# Tuning a Three-Helix Minibinder Against a Mitochondrial Carrier Homolog

The target is mitochondrial carrier homolog 2-like, from the locust genus Schistocerca; the sequence shown may be one domain of it.

Target sequence: MSEKLDHLKWVNLGLRVGGAIILHPVEYAKVLIQIGYEPIKPYPTKTLFGKPALALPNVFQYVSYIKTIDGVSGCFRGISPRLSGIIVNGLVYSQTSTYLGGDKYLEECDESRLSEQERFSRLVNKLTIDITARTAGIIASQPLAVITYRMMAQFIGGEDKYSNIFSSIVEIYRENGIGGYFSGLIPRLLGELSAAILLATLEYAIKNFFAAENDKHRVVSSLASFFVSSLTHPFVVVSTCMAVVDSGLAAGRPPHMPLYTSWICCWSHLSRAKQLKRGSSLVFRYYTGPYSVPTNDSKNIEKTM

Starting minibinder, the first parent: MSEEEAEFISEMLFKMQVGALFKKDFELVEFLIKAYRDFLKNKDGDYAKTMKKLADIIEKTMEELKKQ

Backbone model:
């Protein structure tokens, strides 16, 4: 009986759920920033070097704004489908990994005694199983992710179309059909799978370089995790936008969001606007002004004031 | 170094502190807080104040967790 492995898997799932609850207000604010909702006026501030700048609220100030409008309980909008998605993703990942024989790679192995070719072969096998299990988990949890993002995006338009998981399932079908449950799947897959591959590769290289006996190993591993997250962040922004686009919510329609026909279109548009990194920073957010109006600006029809 | 690079490093060190704290690796948290404070020692402005406050919060949280 593999009760030890099952216990470890349940402990890991519980930690993910607990962390998700604690950090939910922050993640909710980050999702709204990724969608592009900026309701708070820029304010003057000084940068790290003391230079004057205009700032947008940091993520923590954004959470305070949400609390002011919807109260403390309102900061947990979308928590039910988000937690459900984490649980479904975790369970499907574990079942798929176990089916593929991944449990033998959970036990510690003294890799220092293996040849470099054996260590590389072990990496490739572990990564193949991990990628397959991650893909299954992502696909299984995607409808719940779409529900989560749409529940959060309702804040922008003040709507209540997505009030619980069951009514949200019906509403998505009415608005977008069966395909709506998997809106934003492709960029989510690309982002999460590429991050997993990069991190596994970097951890392998770090272990070989440092021989796993140095305190610097842990520091360098933490650094690698941060860089991987930063590199793959645009996929998160695009996936979030694609989950909400054309959804019947004000947040998914002009003027809040263009009607993107594909995730590539969304990526291209955000790249040209230099908005692919929306929500990547918790603190350093600057207003750069979308109102660089041409010098002959009598034709600017969006200037309302 | 550029201001953009300094901001990136500040955010990186803070997120590393949070990650280490979640893993309850208090030795790493203490190391990261020291490096972070040394980096911010000569920085000024509203963002520098915010980042210094965040380090204080991390340290306070770590001390509370150590009591358990």

Every structure and every binding outcome described here is a computer prediction, not a laboratory measurement.

## The loop before helix 3 and the target's 45–49 stretch

The first variant carries Asp44Asn, in the binder's loop between helices 2 and 3. It scores level with the parent, so Asp44 stays. In the parent, the backbone of Asp44 hydrogen-bonds with the backbone of the target's Leu48. In the variant that bond is gone, and Asn44 makes only slight contact with the target's Thr47 and Leu48. Elsewhere, the binder's Glu11 gains a hydrogen bond to the backbone of Phe284, and Leu28 now touches Val219. These gains may offset the loss.

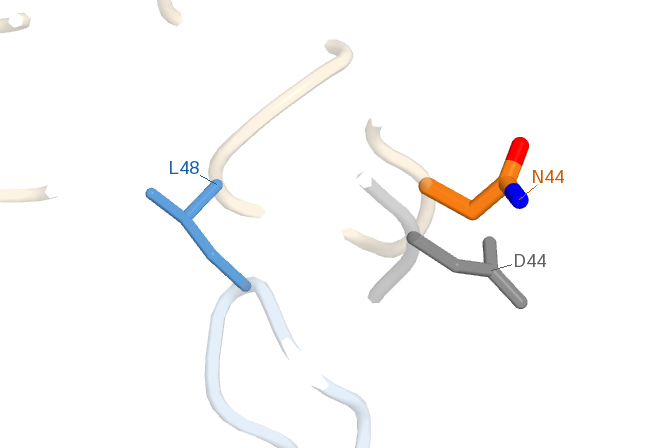
Asp44Asn beside the target's Leu48, with the old side chain in gray, the new one in orange and the target in blue. These views use one predicted model apiece and draw its polar contacts as dashes; a bond that most other predictions lack is treated as absent in the text.

The next variant changes the neighboring loop residue, Lys43Gln. It is more likely to bind than the parent, by the model, and becomes the new parent. Lys43 lies against the target's Leu48 and Phe49, and Gln43 covers the same two residues. Both are hydrophobic and offer a lysine's charge no partner, so an uncharged side chain probably suits them better. The gain comes despite some lost hydrogen bonds nearby, including the one from Asp46 to the target's Thr45.

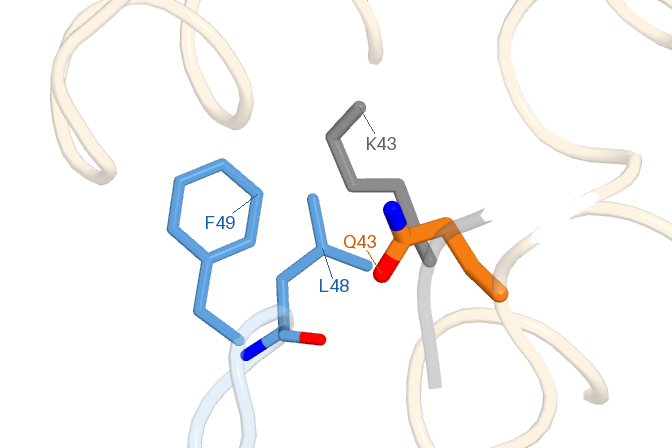
Lys43Gln against the target's Leu48 and Phe49.

Asp46Ser falls at the start of helix 3. This variant is less likely to bind, by the model, and Asp46 is kept. The listed contacts hardly explain the loss, since both side chains only graze the target's Thr45. One plausible reason is charge: the target's Lys46 is close by, and serine gives up the negative charge that could attract it.

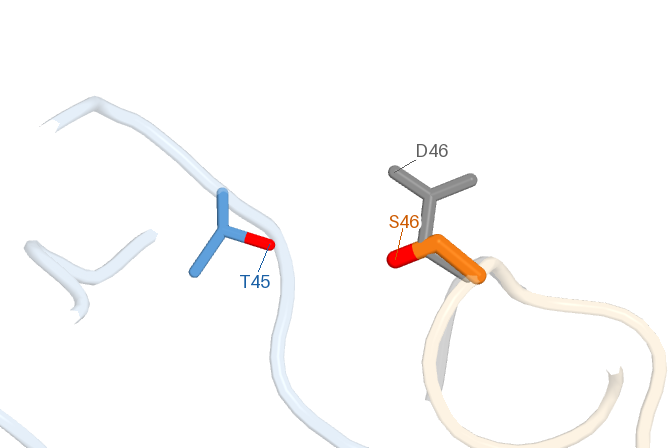
Asp46Ser near the target's Thr45.

## The start of helix 1 and the face of helix 3

Glu3Gln is a mutation near the start of helix 1. The model sees no real difference in binding, and the parent keeps Glu3. Glu3 hydrogen-bonds to the target's Thr47 and to the backbone of Leu48 and Phe49, while also packing against Thr47 and Phe49. Gln3 keeps the Thr47 bond and the packing but loses both backbone bonds. Glutamine is close to glutamate in size and still polar, which may be why so little changes.

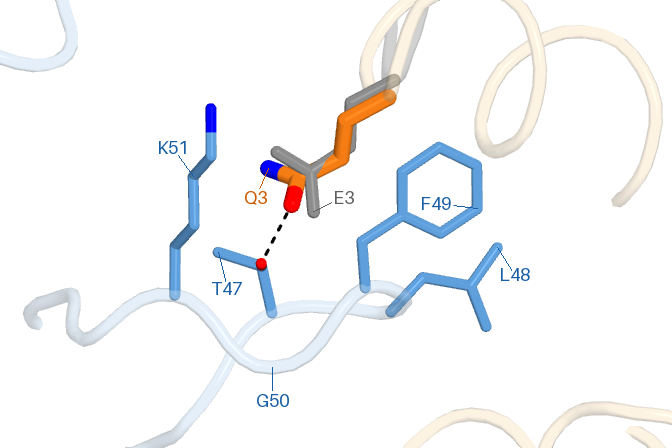
Glu3Gln among the target's Thr47, Leu48, Phe49, Gly50 and Lys51.

Three mutations come together in the next variant: Phe22Met + Gln43Phe + Tyr47Glu. It is predicted to bind more tightly than the parent, and all three are carried forward. Near the end of helix 1, residue 22 shifts from the target's Leu23 to Gly19. In the loop, Phe43 covers Leu48 and Phe49 just as Gln43 did. On helix 3, Tyr47 had spread over Thr45, Lys46, Thr47, Val283, Phe284 and Tyr286. Glu47 touches only Thr45, Thr47 and Phe284, but it hydrogen-bonds to Thr45, and its backbone bonds with that of Lys46. The binder's Asp46 also gains hydrogen bonds to Lys46. A second acidic residue near that lysine may help, though the gain can't be assigned to any one mutation.

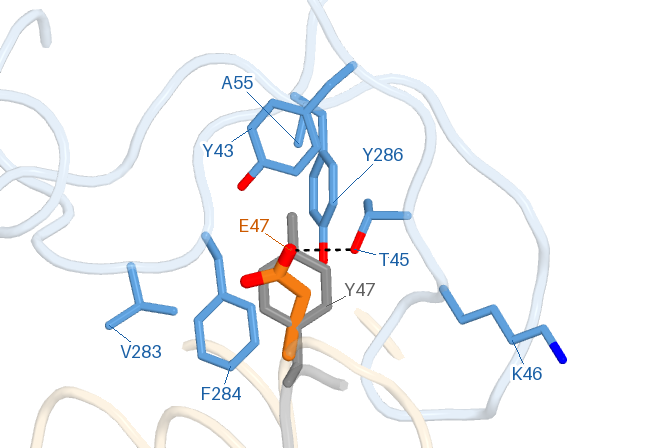
Tyr47Glu among the target's Tyr43, Thr45, Lys46, Ala55, Val283, Phe284 and Tyr286.

## Charged positions on helices 1 and 2

Glu27Asp sits at the start of helix 2. It leaves the predicted binding about where it was, so Glu27 remains. Glu27 lies close to the target's Asp215, a like charge, while Asp27 makes slight contact with the target's Arg218 instead. The mutation shortens the side chain but keeps its charge, which fits the small effect.

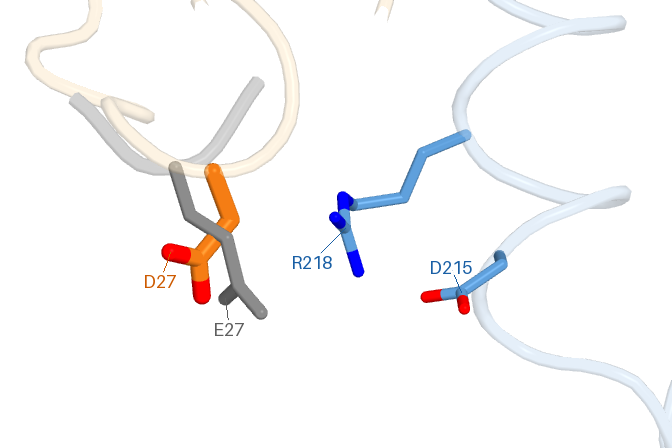
Glu27Asp near the target's Asp215 and Arg218.

Glu11Lys reverses a charge in the middle of helix 1. The predicted loss is large, and the parent keeps Glu11. Glu11 hydrogen-bonds to the backbone of the target's Leu282, Val283 and Phe284 and packs against Ser281, Leu282 and Phe284. Lys11 retains only the contact with Ser281. Farther off, the binder's Lys15 leaves Leu282, and Asp46 loses its hydrogen bonds to Lys46. A few new contacts around Arg218 don't make up for this. The reversed charge is the likeliest reason the backbone bonds disappear.

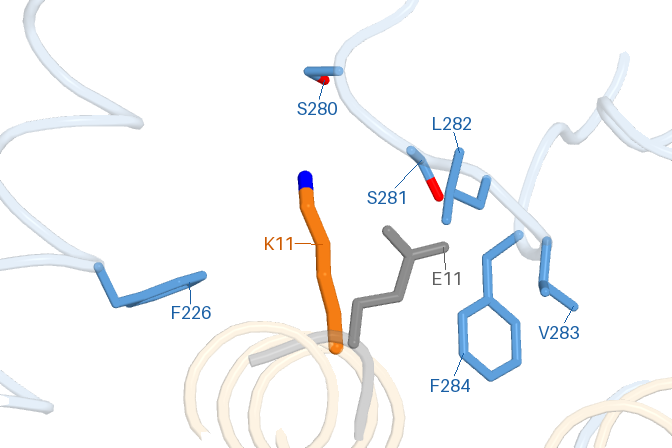
Glu11Lys among the target's Phe226, Ser280, Ser281, Leu282, Val283 and Phe284.

## Around the target's Val283 and Phe284

Thr50Ile, on helix 3, scores about the same as the parent, and Thr50 stays. Both side chains rest on the target's Val283. Isoleucine is larger and more hydrophobic, but it reaches no additional residue, which may be why it brings no clear benefit.

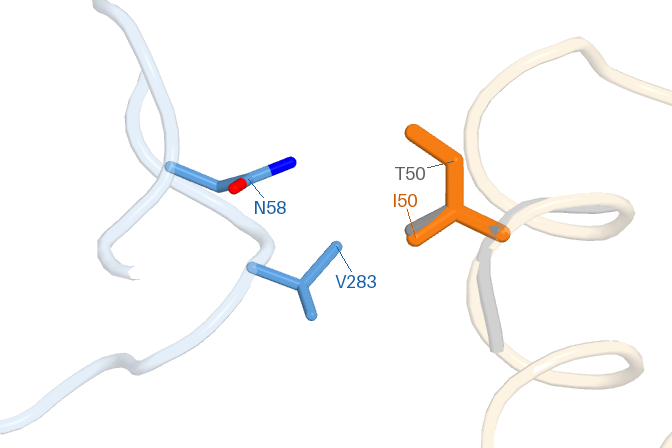
Thr50Ile beside the target's Asn58 and Val283.

Another combination follows: Lys15Leu + Phe43Tyr + Glu47Tyr. It scores below the parent, and none of the three is kept. On helix 1, Lys15 packs against the target's Phe226 and Leu282 and hydrogen-bonds to the backbone of Ser280; Leu15 holds only Phe226. Tyr43 covers the same Leu48 and Phe49 as Phe43. Tyr47 regains broad packing, including Val283 and Tyr286, but the hydrogen bonds of Glu47 are lost, as are those of Asp46 to Lys46. Wider packing evidently doesn't make up for the losses, though the variant can't show which mutation costs most.

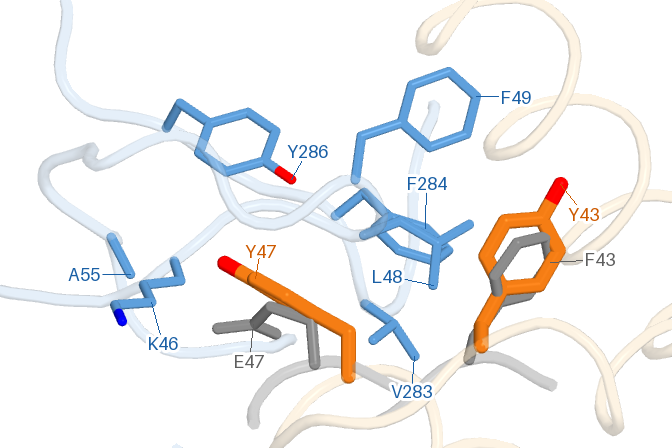
Phe43Tyr and Glu47Tyr among the target's Lys46, Leu48, Phe49, Ala55, Val283, Phe284 and Tyr286.

Glu7Met is on helix 1. The model rates it roughly equal to the parent, which keeps Glu7. Both side chains pack against the target's Leu48, Phe284 and Tyr286, but methionine gives up glutamate's hydrogen bond to Tyr286. The binder's Glu47 takes up a bond to Tyr286 while losing its bond to Thr45. Methionine's hydrophobic character suits these neighbors and may compensate for the lost polarity.

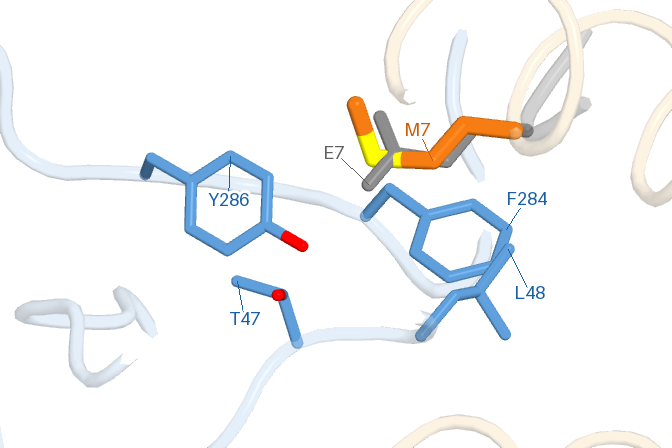
Glu7Met among the target's Thr47, Leu48, Phe284 and Tyr286.

Asp46Gly returns to the start of helix 3. It is predicted to bind more weakly, so Asp46 remains. In this parent, Asp46 packs against the target's Lys46 and hydrogen-bonds to its backbone, and the two backbones also bond with each other. Gly46 keeps only slight contact with Lys46 and Thr47. Glycine, like serine before it, lacks the negative charge that probably favors a place beside this lysine.

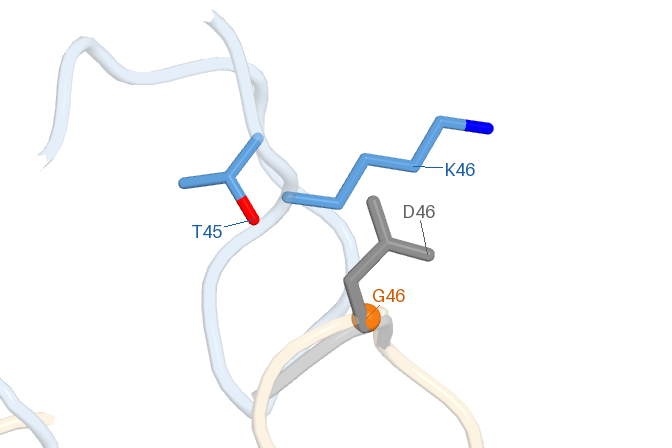
Asp46Gly beside the target's Thr45 and Lys46.

Glu7Phe puts an aromatic ring at the helix 1 position just tried with methionine. It scores far below the parent, and Glu7 stays. Phe7 still packs against the target's Phe284 and Tyr286 but loses Leu48 and the hydrogen bond to Tyr286. That bond can't be the whole explanation, because methionine loses it too at little cost. The bulk and stiffness of the ring may be harder to fit here. Nearby, Glu47 loses Thr45 and Thr50 loses Val283.

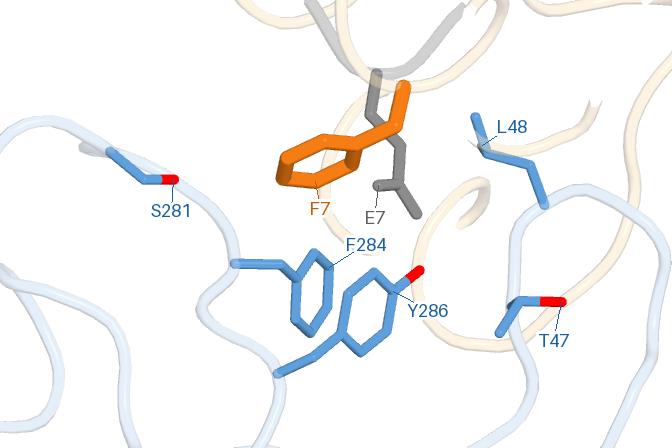
Glu7Phe among the target's Thr47, Leu48, Ser281, Phe284 and Tyr286.

## Along helix 1

Glu3Met + Met12Val + Met16Val alters three positions on helix 1. The variant is less likely to bind than the parent, by the model, and all three mutations are dropped. Met3 still packs against the target's Thr47 and Phe49 but makes none of Glu3's hydrogen bonds. Val12 keeps Phe226 and loses Leu223, while Val16 trades Ser222 and Leu223 for Phe226. Valine is shorter than methionine, which may explain the lost reach to Leu223, but the three effects can't be separated.

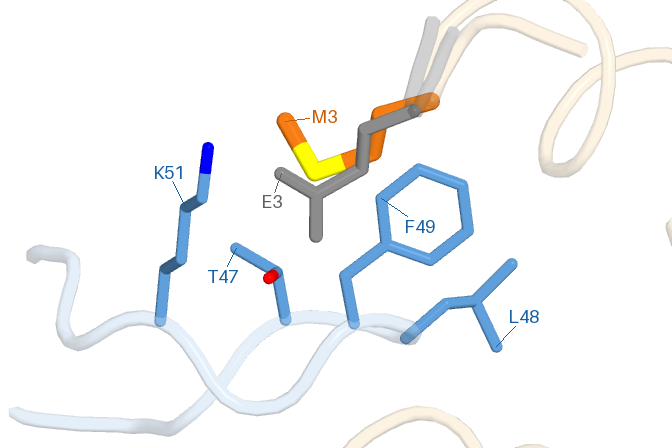
Glu3Met among the target's Thr47, Leu48, Phe49 and Lys51.

Phe14Leu, also on helix 1, brings a predicted gain, and Leu14 enters the parent. Both side chains pack against the target's Leu282. Elsewhere, Met22 picks up Leu23 while Thr50 leaves Val283. These contacts don't account for the improvement; they show only that the smaller, non-aromatic side chain still covers Leu282.

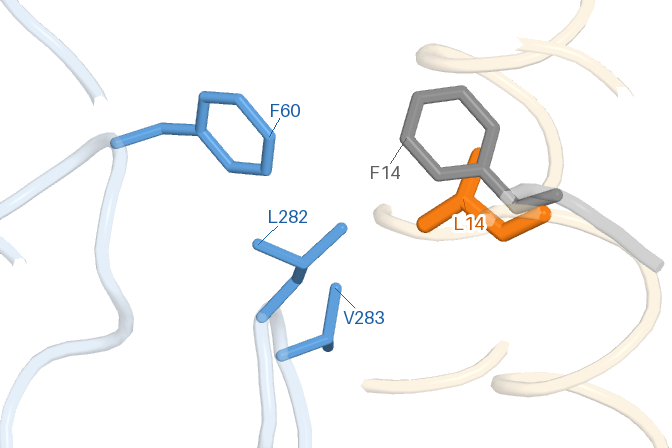
Phe14Leu near the target's Phe60, Leu282 and Val283.

Glu7Tyr tests a ring that carries a polar group. It is predicted to bind more weakly than the parent, and Glu7 is retained. Tyr7 packs against the target's Thr47, Leu48 and Phe284 and hydrogen-bonds to the backbone of Leu48, but it loses Tyr286 altogether. The binder's Glu3 loses its own bond to the Leu48 backbone, and Ser10 and Glu11 lose contact with Phe284. A bulky ring may disturb these neighbors.

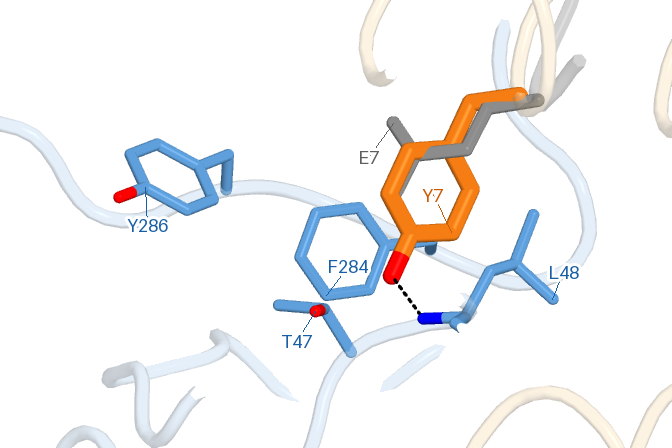
Glu7Tyr among the target's Thr47, Leu48, Phe284 and Tyr286.

## The best design

The best design is the parent that carries Phe14Leu. Relative to the start it has Phe14Leu + Phe22Met + Lys43Phe + Tyr47Glu, and its predicted gain over the start is large.

Final minibinder sequence: MSEEEAEFISEMLLKMQVGALMKKDFELVEFLIKAYRDFLKNFDGDEAKTMKKLADIIEKTMEELKKQ

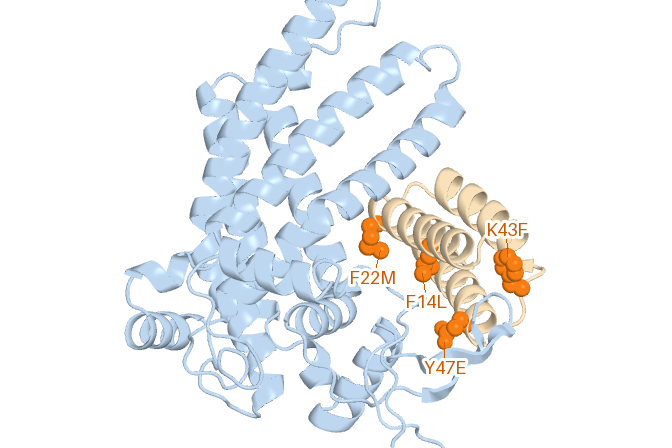
The whole final complex, with the target in pale blue, the binder in pale orange and the side chains that differ from the start as orange spheres.

## What this target wants from a binder

The predictions favor a polar, acidic anchor at binder position 11, where glutamate bonds to the backbone of the target's 282–284 stretch; a positive charge there should be avoided. They also favor aspartate at position 46, beside the target's Lys46, since both serine and glycine score worse.

At position 43, facing Leu48 and Phe49, an uncharged side chain is preferred to lysine. Phenylalanine is in the best design, but it arrived alongside other mutations. Glutamate at position 47 has similar support: it came in with a winning combination, and tyrosine returned in a losing one.

Position 7 accepts glutamate or methionine, while aromatic rings are best avoided. Position 14 favors leucine over phenylalanine against Leu282. Position 3 tolerates glutamate or glutamine. Keeping methionine at 12 and 16 and lysine at 15 is sensible but less certain, because their replacements were tried only in combinations. Conservative changes at 27, 44 and 50 make little predicted difference, so those positions offer freedom more than improvement.